Designing a minibinder for Ant19

The target is Ant19, from Streptomyces.

Target sequence: MTDNLAAQSPSTSGDAEAAAEVVRRIWAQVLEVSPDSVDVHHSDFFEMGGYSLLALQAIGRILAEYGVDEVEAVEWEGELLNRLFENATPMTQAEFLAEKGCGTPSAANSTHV

Starting binder sequence: SNNERRKAELEKKAAELMRRIEKLKARIRELAAEGSDDAKAEIQELIPQVHALLIEHMDPMLEIKALN

Modelled complex:
């Protein structure tokens, strides 16, 4: 019997993948680089020329993309910044969004509704 | 040494900023629980203050990381 290695939550896995693409696009916009130059697993926001203001700007755009309520966003911004400080990749932010159950972004990528 | 003194100074600054951030966030939670139009307006004034402190807080934390 082959193992069922897809035991991870399907909605959470799909959310992380969708979130990583959102984060990559927004990082590219904020850093003024091509999205193709942003590797979701390895690119470091601060090594690419990011700094504290740009980090918060990127986080704000990401949370707005997901329609996060302003009061909840204030709680999440600090944790997103802390995680970025620890590991400054787009996937780190995408994994946080998936953990919070944000789903697909409201703006562009809903193909089923 | 100068690095040890600088690190201690940065840690003190980061701790003060975090205390101010948490105080503002606690006030925002109180206002959100109240839910009045006046409370919502005050939240809108506090949010940019939290953002400014978060930006300030990252700078000493990044420098502390570089000294370690």
């Amino acid at each position: 019997m082959t193992d069922n290695l897809a035991a991870q939550s399907p909605s959470t896995s799909g959310d992380a993948e969708a979130a990583a693409e959102v984060v990559r696009r927004i990082w590219a916009q904020v850093l003024e680089v091509s999205p193709d130059s942003v590797d979701v697993h390895h690119s470091d926001f601060f090594e690419m020329g990011g700094y504290s203001l740009l980090a918060l700007q990127a986080i704000g755009r990401i949370l707005a993309e997901y329609g996060v309520d302003e009061v909840e966003a204030v709680e999440w911004e600090g944790e997103l910044l802390n995680r970025l400080f620890e590991n400054a990749t787009p996937m780190t932010q995408a994994e946080f969004l998936a953990e919070k159950g944000c789903g697909t972004p409201s703006a562009a990528n809903s193909t089923h509704v | 040494s100068n690095n040890e003194r600088r690190k201690a100074e940065l840690e003190k600054k980061a701790a003060e900023l975090m205390r101010r951030i948490e105080k503002l966030k606690a006030r925002i939670r109180e206002l959100a629980a109240e839910g009045s139009d006046d409370a919502k307006a005050e939240i809108q004034e506090l949010i940019p203050q939290v953002h400014a402190l978060l930006i300030e807080h990252m700078d000493p934390m990044l420098e502390i990381k570089a000294l370690n």

All structures and binding effects here are computed estimates that experiments would have to confirm.

Does K25S/A32L cost any predicted binding? On the binder's first helix, Lys25 lies against the target's Val74 and forms a salt bridge with its Glu75, while Ala32 touches its Val71. Yes, a great deal is lost, and the starting design remains the baseline. Leu32 still meets Val71, but Ser25 holds no steady contact, probably because serine lacks lysine's reach and charge.

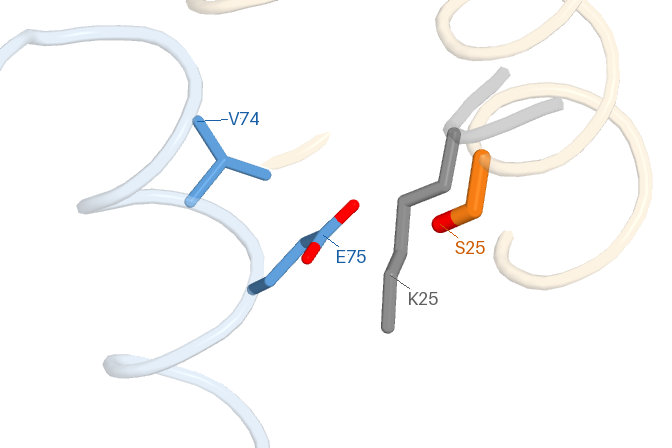
K25S near the target's Val74 and Glu75, with the old side chain gray, the new one orange and target residues blue. The close-ups each come from a single predicted structure, whose polar contacts are dashed; only those that persist from model to model count as bonds in the text.

Does M58H/D59T/K65I tend to improve or spoil binding? On the binder's second helix, Met58 nestles against the target's Phe46, Ser52 and Leu81, Asp59 grazes Ser52, and Lys65 rests on Phe85 and hydrogen-bonds to its backbone. It is predicted to spoil it. His58 shifts to Phe85, Thr59 and Ile65 make no lasting contact, and neighboring positions lose their grip. Polar histidine may suit this greasy patch poorly.

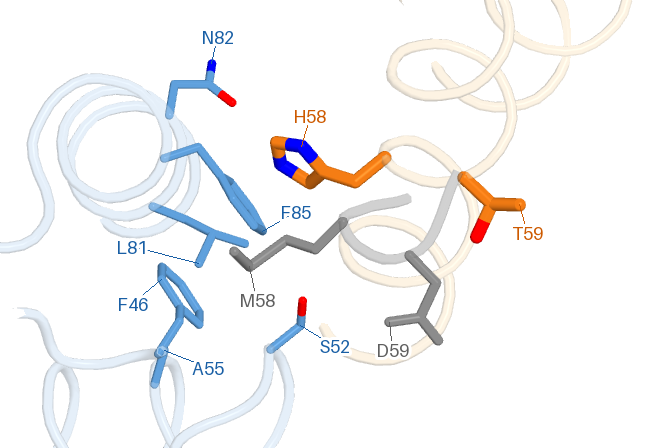
M58H/D59T with the target's Phe46, Ser52, Leu81 and Phe85.

Is modelled binding worse or better with L54G/M61L? The binder's Leu54 sits against the target's Leu81, and Met61 against Phe85. Worse. Leu61 keeps its partner, but Gly54 loses Leu81, and the distant Lys25 salt bridge disappears. Glycine likely leaves a gap and loosens the helix.

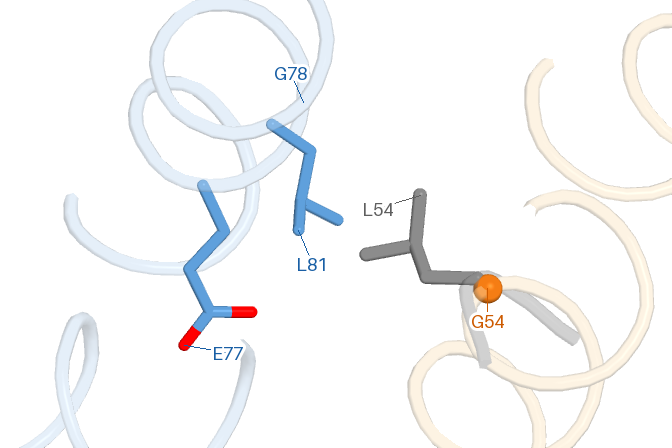
L54G beside the target's Glu77, Gly78 and Leu81.

Will K25E/L54I/I55L let the binder engage more strongly? Lys25 pairs with the target's Glu75, Leu54 covers Leu81, and Ile55 meets Ser52, Leu53 and Leu56. No, far less strongly by prediction, and no reliable bound arrangement emerges. Repulsion between the binder's Glu25 and the target's Glu75 is plausible, though the reshaped hydrophobic side chains could also matter.

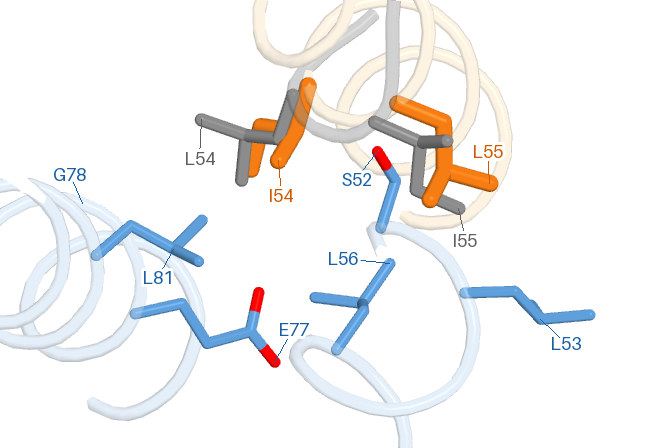
L54I/I55L near the target's Ser52, Leu53, Leu56 and Leu81.

Does Q44K/L62F cost anything in binding? On the second helix, Gln44 hydrogen-bonds to the target's Glu70, and Leu62 touches Phe46 and Phe85. No, predicted binding improves, and this becomes the baseline. Lys44 forms a salt bridge with Glu70, while Phe62 meets both target rings. Charge pairing and broader aromatic packing could each help, and this step cannot separate them.

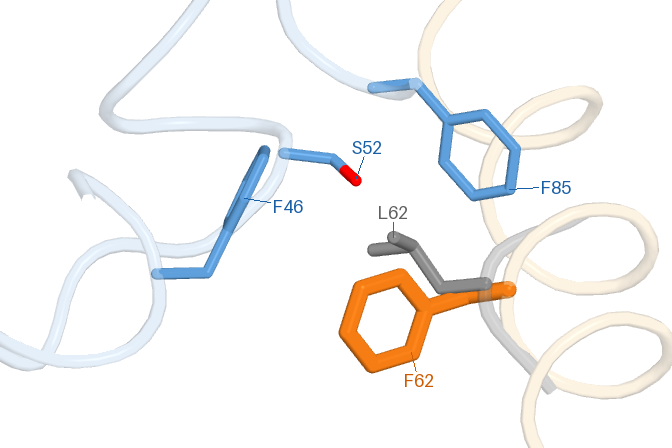
L62F with the target's Phe46, Ser52 and Phe85.

Does I28Y/M61E tend to help or harm binding? The binder's Ile28, on the first helix, contacts the target's Val71, and Met61 contacts Phe85. The prediction is severe harm, with no trustworthy placement of the binder. Tyrosine may crowd Val71, and charged glutamate is probably a poor partner for a nonpolar ring.

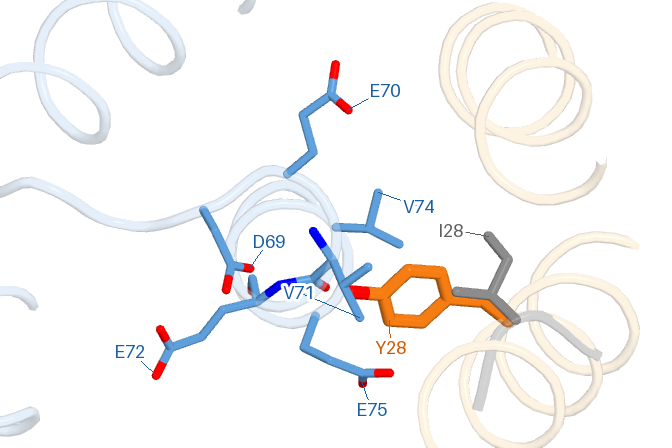
I28Y laid onto the baseline's pose, near the target's Glu70, Val71, Val74 and Glu75.

Is binding worse or better with I55T/K65W? The binder's Ile55 lies by the target's Leu53 and Leu56, and Lys65 leans on Phe85. Worse, as computed. Thr55 only brushes Leu56, and Trp65 finds no steady partner. The smaller, more polar threonine probably covers the leucines less well, and tryptophan's bulk adds no contact in return.

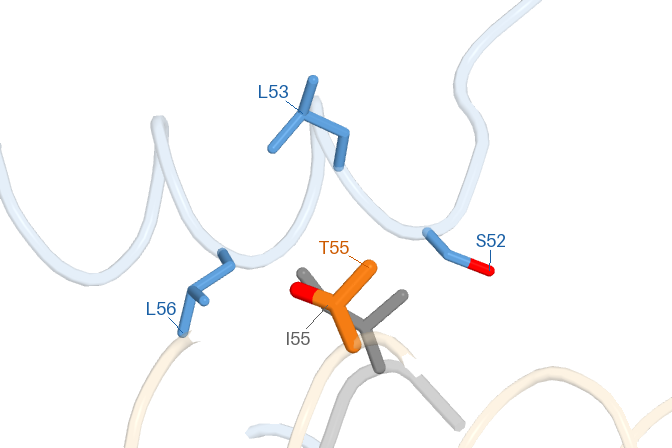
I55T beside the target's Ser52, Leu53 and Leu56.

Will I28Q/L54F make the binder engage more strongly? Ile28 rests on the target's Val71, and Leu54 on Leu81. No, it is expected to bind much less strongly, and its position becomes uncertain. Glutamine brings a polar group to a nonpolar contact, and phenylalanine may not fit where leucine does, but neither is tested alone.

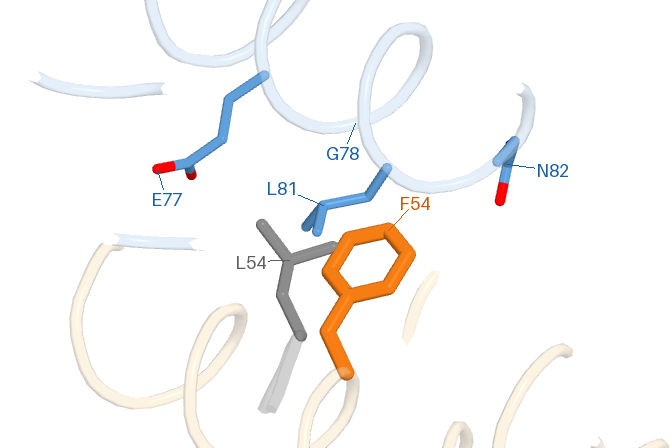
L54F near the target's Glu77, Gly78, Leu81 and Asn82.

Is there a binding cost to V50I/H51A/K65Y? Midway along the binder's second helix, Val50 skims the target's Val74, while His51 touches Leu56 and hydrogen-bonds to Glu77. Farther along, Lys65 meets Phe85. Yes, the predicted cost is large, and no dependable complex results. Alanine cannot make histidine's hydrogen bond, which may account for part of the loss.

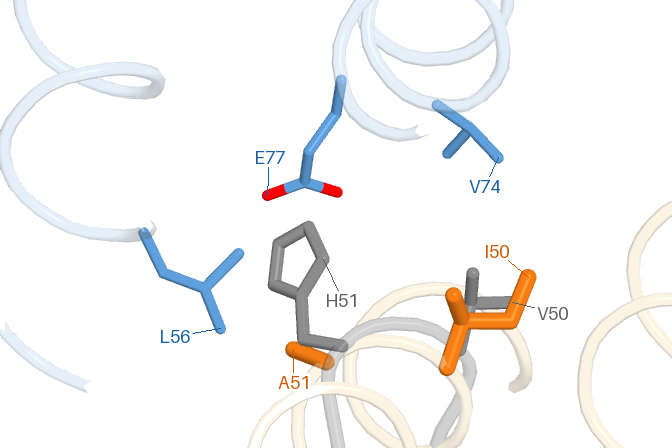
V50I/H51A with the target's Leu56, Val74 and Glu77.

Does R29Y/M58S/M61W tend to improve or spoil binding? Arg29, on the first helix, forms a salt bridge with the target's Glu75. Met58 touches Ser52, Leu81 and Phe85, and Met61 also meets Phe85. It badly spoils predicted binding. Tyr29 touches Glu75 without pairing charges, Ser58 hydrogen-bonds to Ser52 but gives up Leu81, and Trp61 stays on Phe85. The new hydrogen bond seems unable to offset the lost salt bridge and hydrophobic cover.

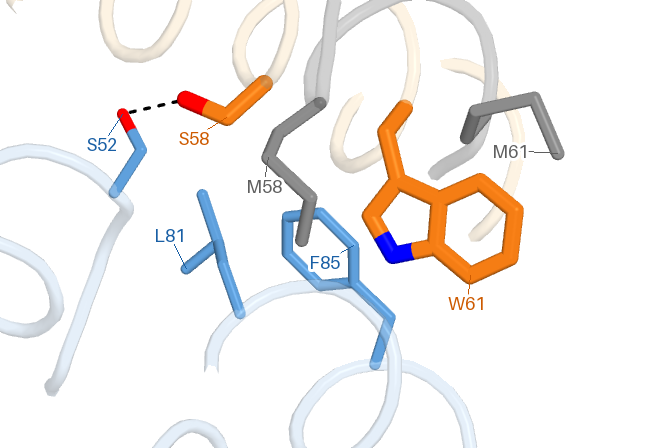
M58S/M61W with the target's Ser52, Leu81 and Phe85.

Is binding worse or better with Q49E/H57W/P60T? Gln49, His57 and Pro60 lie on the binder's second helix, none in steady contact with the target. Far better by prediction, so this becomes the baseline, keeping Lys44 and Phe62. Trp57 now reaches the target's Asn82, while Glu49 and Thr60 stay clear. The large ring may extend the interface, and removing proline may steady the helix, but the credit cannot be divided.

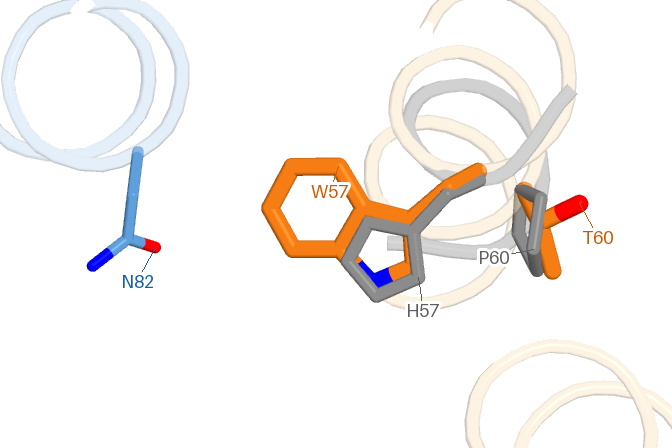
H57W/P60T near the target's Asn82.

Will K44Q/I47V let the binder engage more strongly? Lys44 pairs with the target's Glu70, and Ile47 lies against Glu70 and Val74. No, about as strongly in the model, so the baseline stays. Gln44 hydrogen-bonds to Glu70, and Val47 keeps both of isoleucine's partners. This suggests that the salt bridge is dispensable and that Phe62 may have supplied much of the gain from Q44K/L62F.

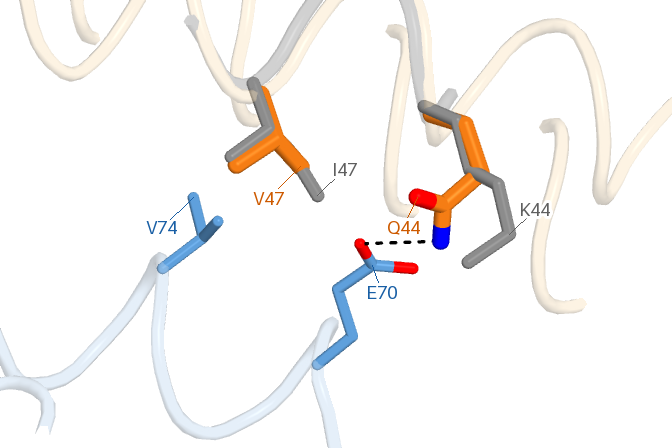
K44Q/I47V with the target's Glu70 and Val74.

Does R29K/M61Y cost any binding? Arg29 is salt-bridged to the target's Glu75, and Met61 rests on Phe85. Yes, the computed loss is steep. Lys29 hardly reaches Glu75, and Lys25 loses its bridge too. Tyr61 meets Phe85 and Trp57 joins it, but the binder's Lys65 leaves that ring and Met58 leaves Phe46. Arginine's reach may matter beyond its charge, and tyrosine may displace its neighbors.

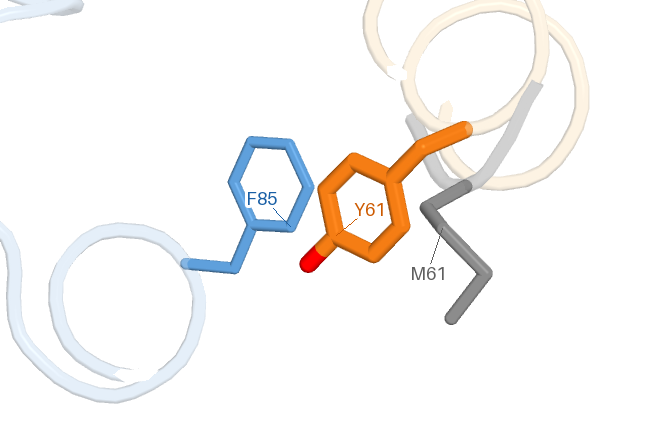
M61Y beside the target's Phe85.

Does I55H/F62L tend to strengthen or weaken binding? Ile55 covers the target's Leu53 and Leu56, and Phe62 meets Phe46 and Phe85. It is predicted to weaken it sharply. His55 keeps Leu56 and hydrogen-bonds to Ser52 but loses Leu53. Leu62 touches both rings and Ser52, while the binder's His51 slips off Leu56 and Trp57 off Asn82. As with threonine, polarity at position 55 seems unwelcome, and dropping the aromatic ring at 62 may add to the loss.

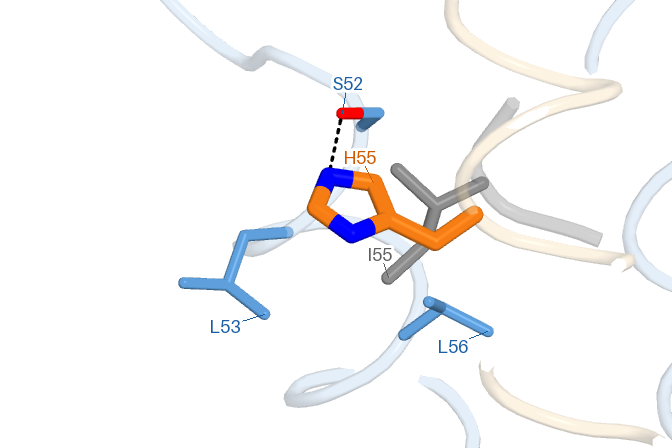
I55H with the target's Ser52, Leu53 and Leu56.

Is binding worse or better with I47G/D59Q/M61G? Ile47 contacts the target's Glu70 and Val74, Asp59 now hydrogen-bonds to Ser52, and Met61 touches Phe85. Much worse, as modelled. Gly47 loses its partners, Gln59 only grazes Ser52, and Gly61 scarcely meets Phe85. The glycines probably strip away packing and make the helix more flexible.

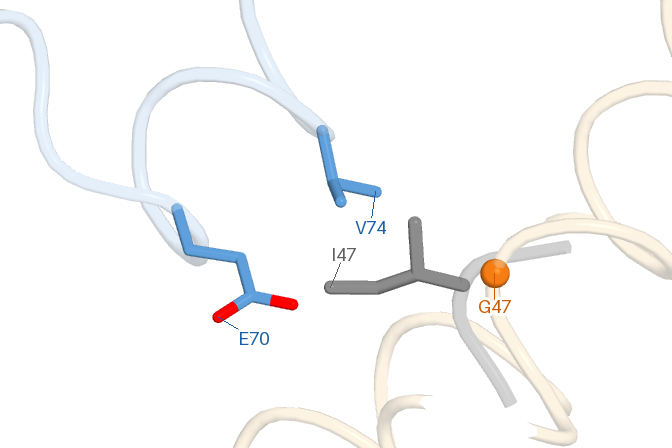
I47G near the target's Glu70 and Val74.

Will I28V/R29P/D59Y let the binder engage more strongly? Ile28 touches the target's Val71, Arg29 pairs with Glu75, and Asp59 bonds to Ser52. No, predicted binding falls a long way. Val28 keeps Val71, but Pro29 just brushes Glu75, and Tyr59 only skims the target's Tyr51 and Ser52. The binder's Lys25 bridge and Ile43 contact with Val71 also vanish, perhaps because proline distorts the first helix.

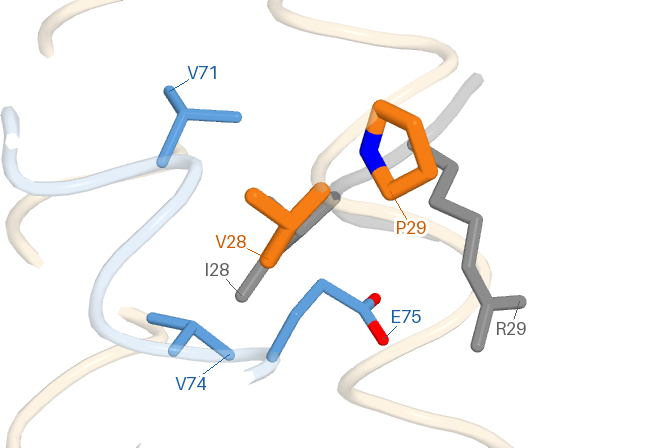
I28V/R29P with the target's Val71, Val74 and Glu75.

The best design carries Q44K/Q49E/H57W/P60T/L62F. It is predicted to bind far better than the start, with a confidently modelled interface.

Final binder sequence: SNNERRKAELEKKAAELMRRIEKLKARIRELAAEGSDDAKAEIKELIPEVHALLIEWMDTMFEIKALN

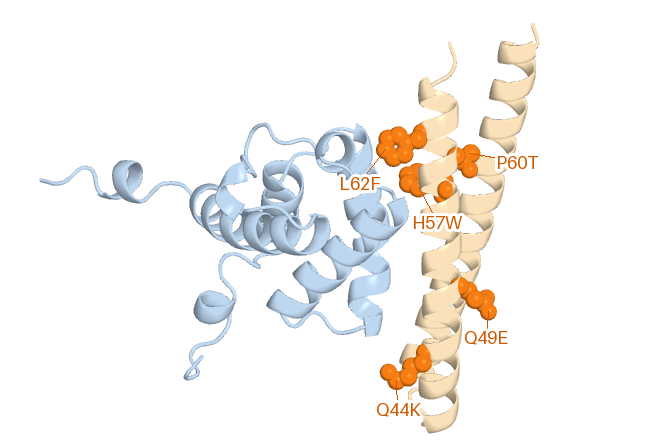
The whole final complex, with the target pale blue, the binder pale orange and side chains that differ from the start as orange spheres.

Because every step combines edits, the preferences at single positions are inferences. On the target's acidic side, the predictions favor long positive side chains, the binder's Lys25 and Arg29, facing Glu75, and His51 bonding to Glu77. Either lysine or glutamine at binder position 44 appears to suit Glu70. Nonpolar Ile28, Ala32 and Ile43 cover the target's Val71, while isoleucine or valine at 47 covers Val74.

Across the target's hydrophobic patch, the predictions favor Leu54 on Leu81, Ile55 on Leu53 and Leu56, and flexible Met58 and Met61 with aromatic Phe62 around Phe46 and Phe85. At the edges, they favor Trp57 on Asn82, Asp59 at Ser52, and Lys65 along Phe85.

They argue against removing the positive charges near Glu75, placing polar residues at binder positions 28, 55 or 58, and introducing glycine or proline into the helices. Extra bulk is no general remedy either, since designs with aromatic rings at 28, 54, 61 or 65 all fare worse in the predictions.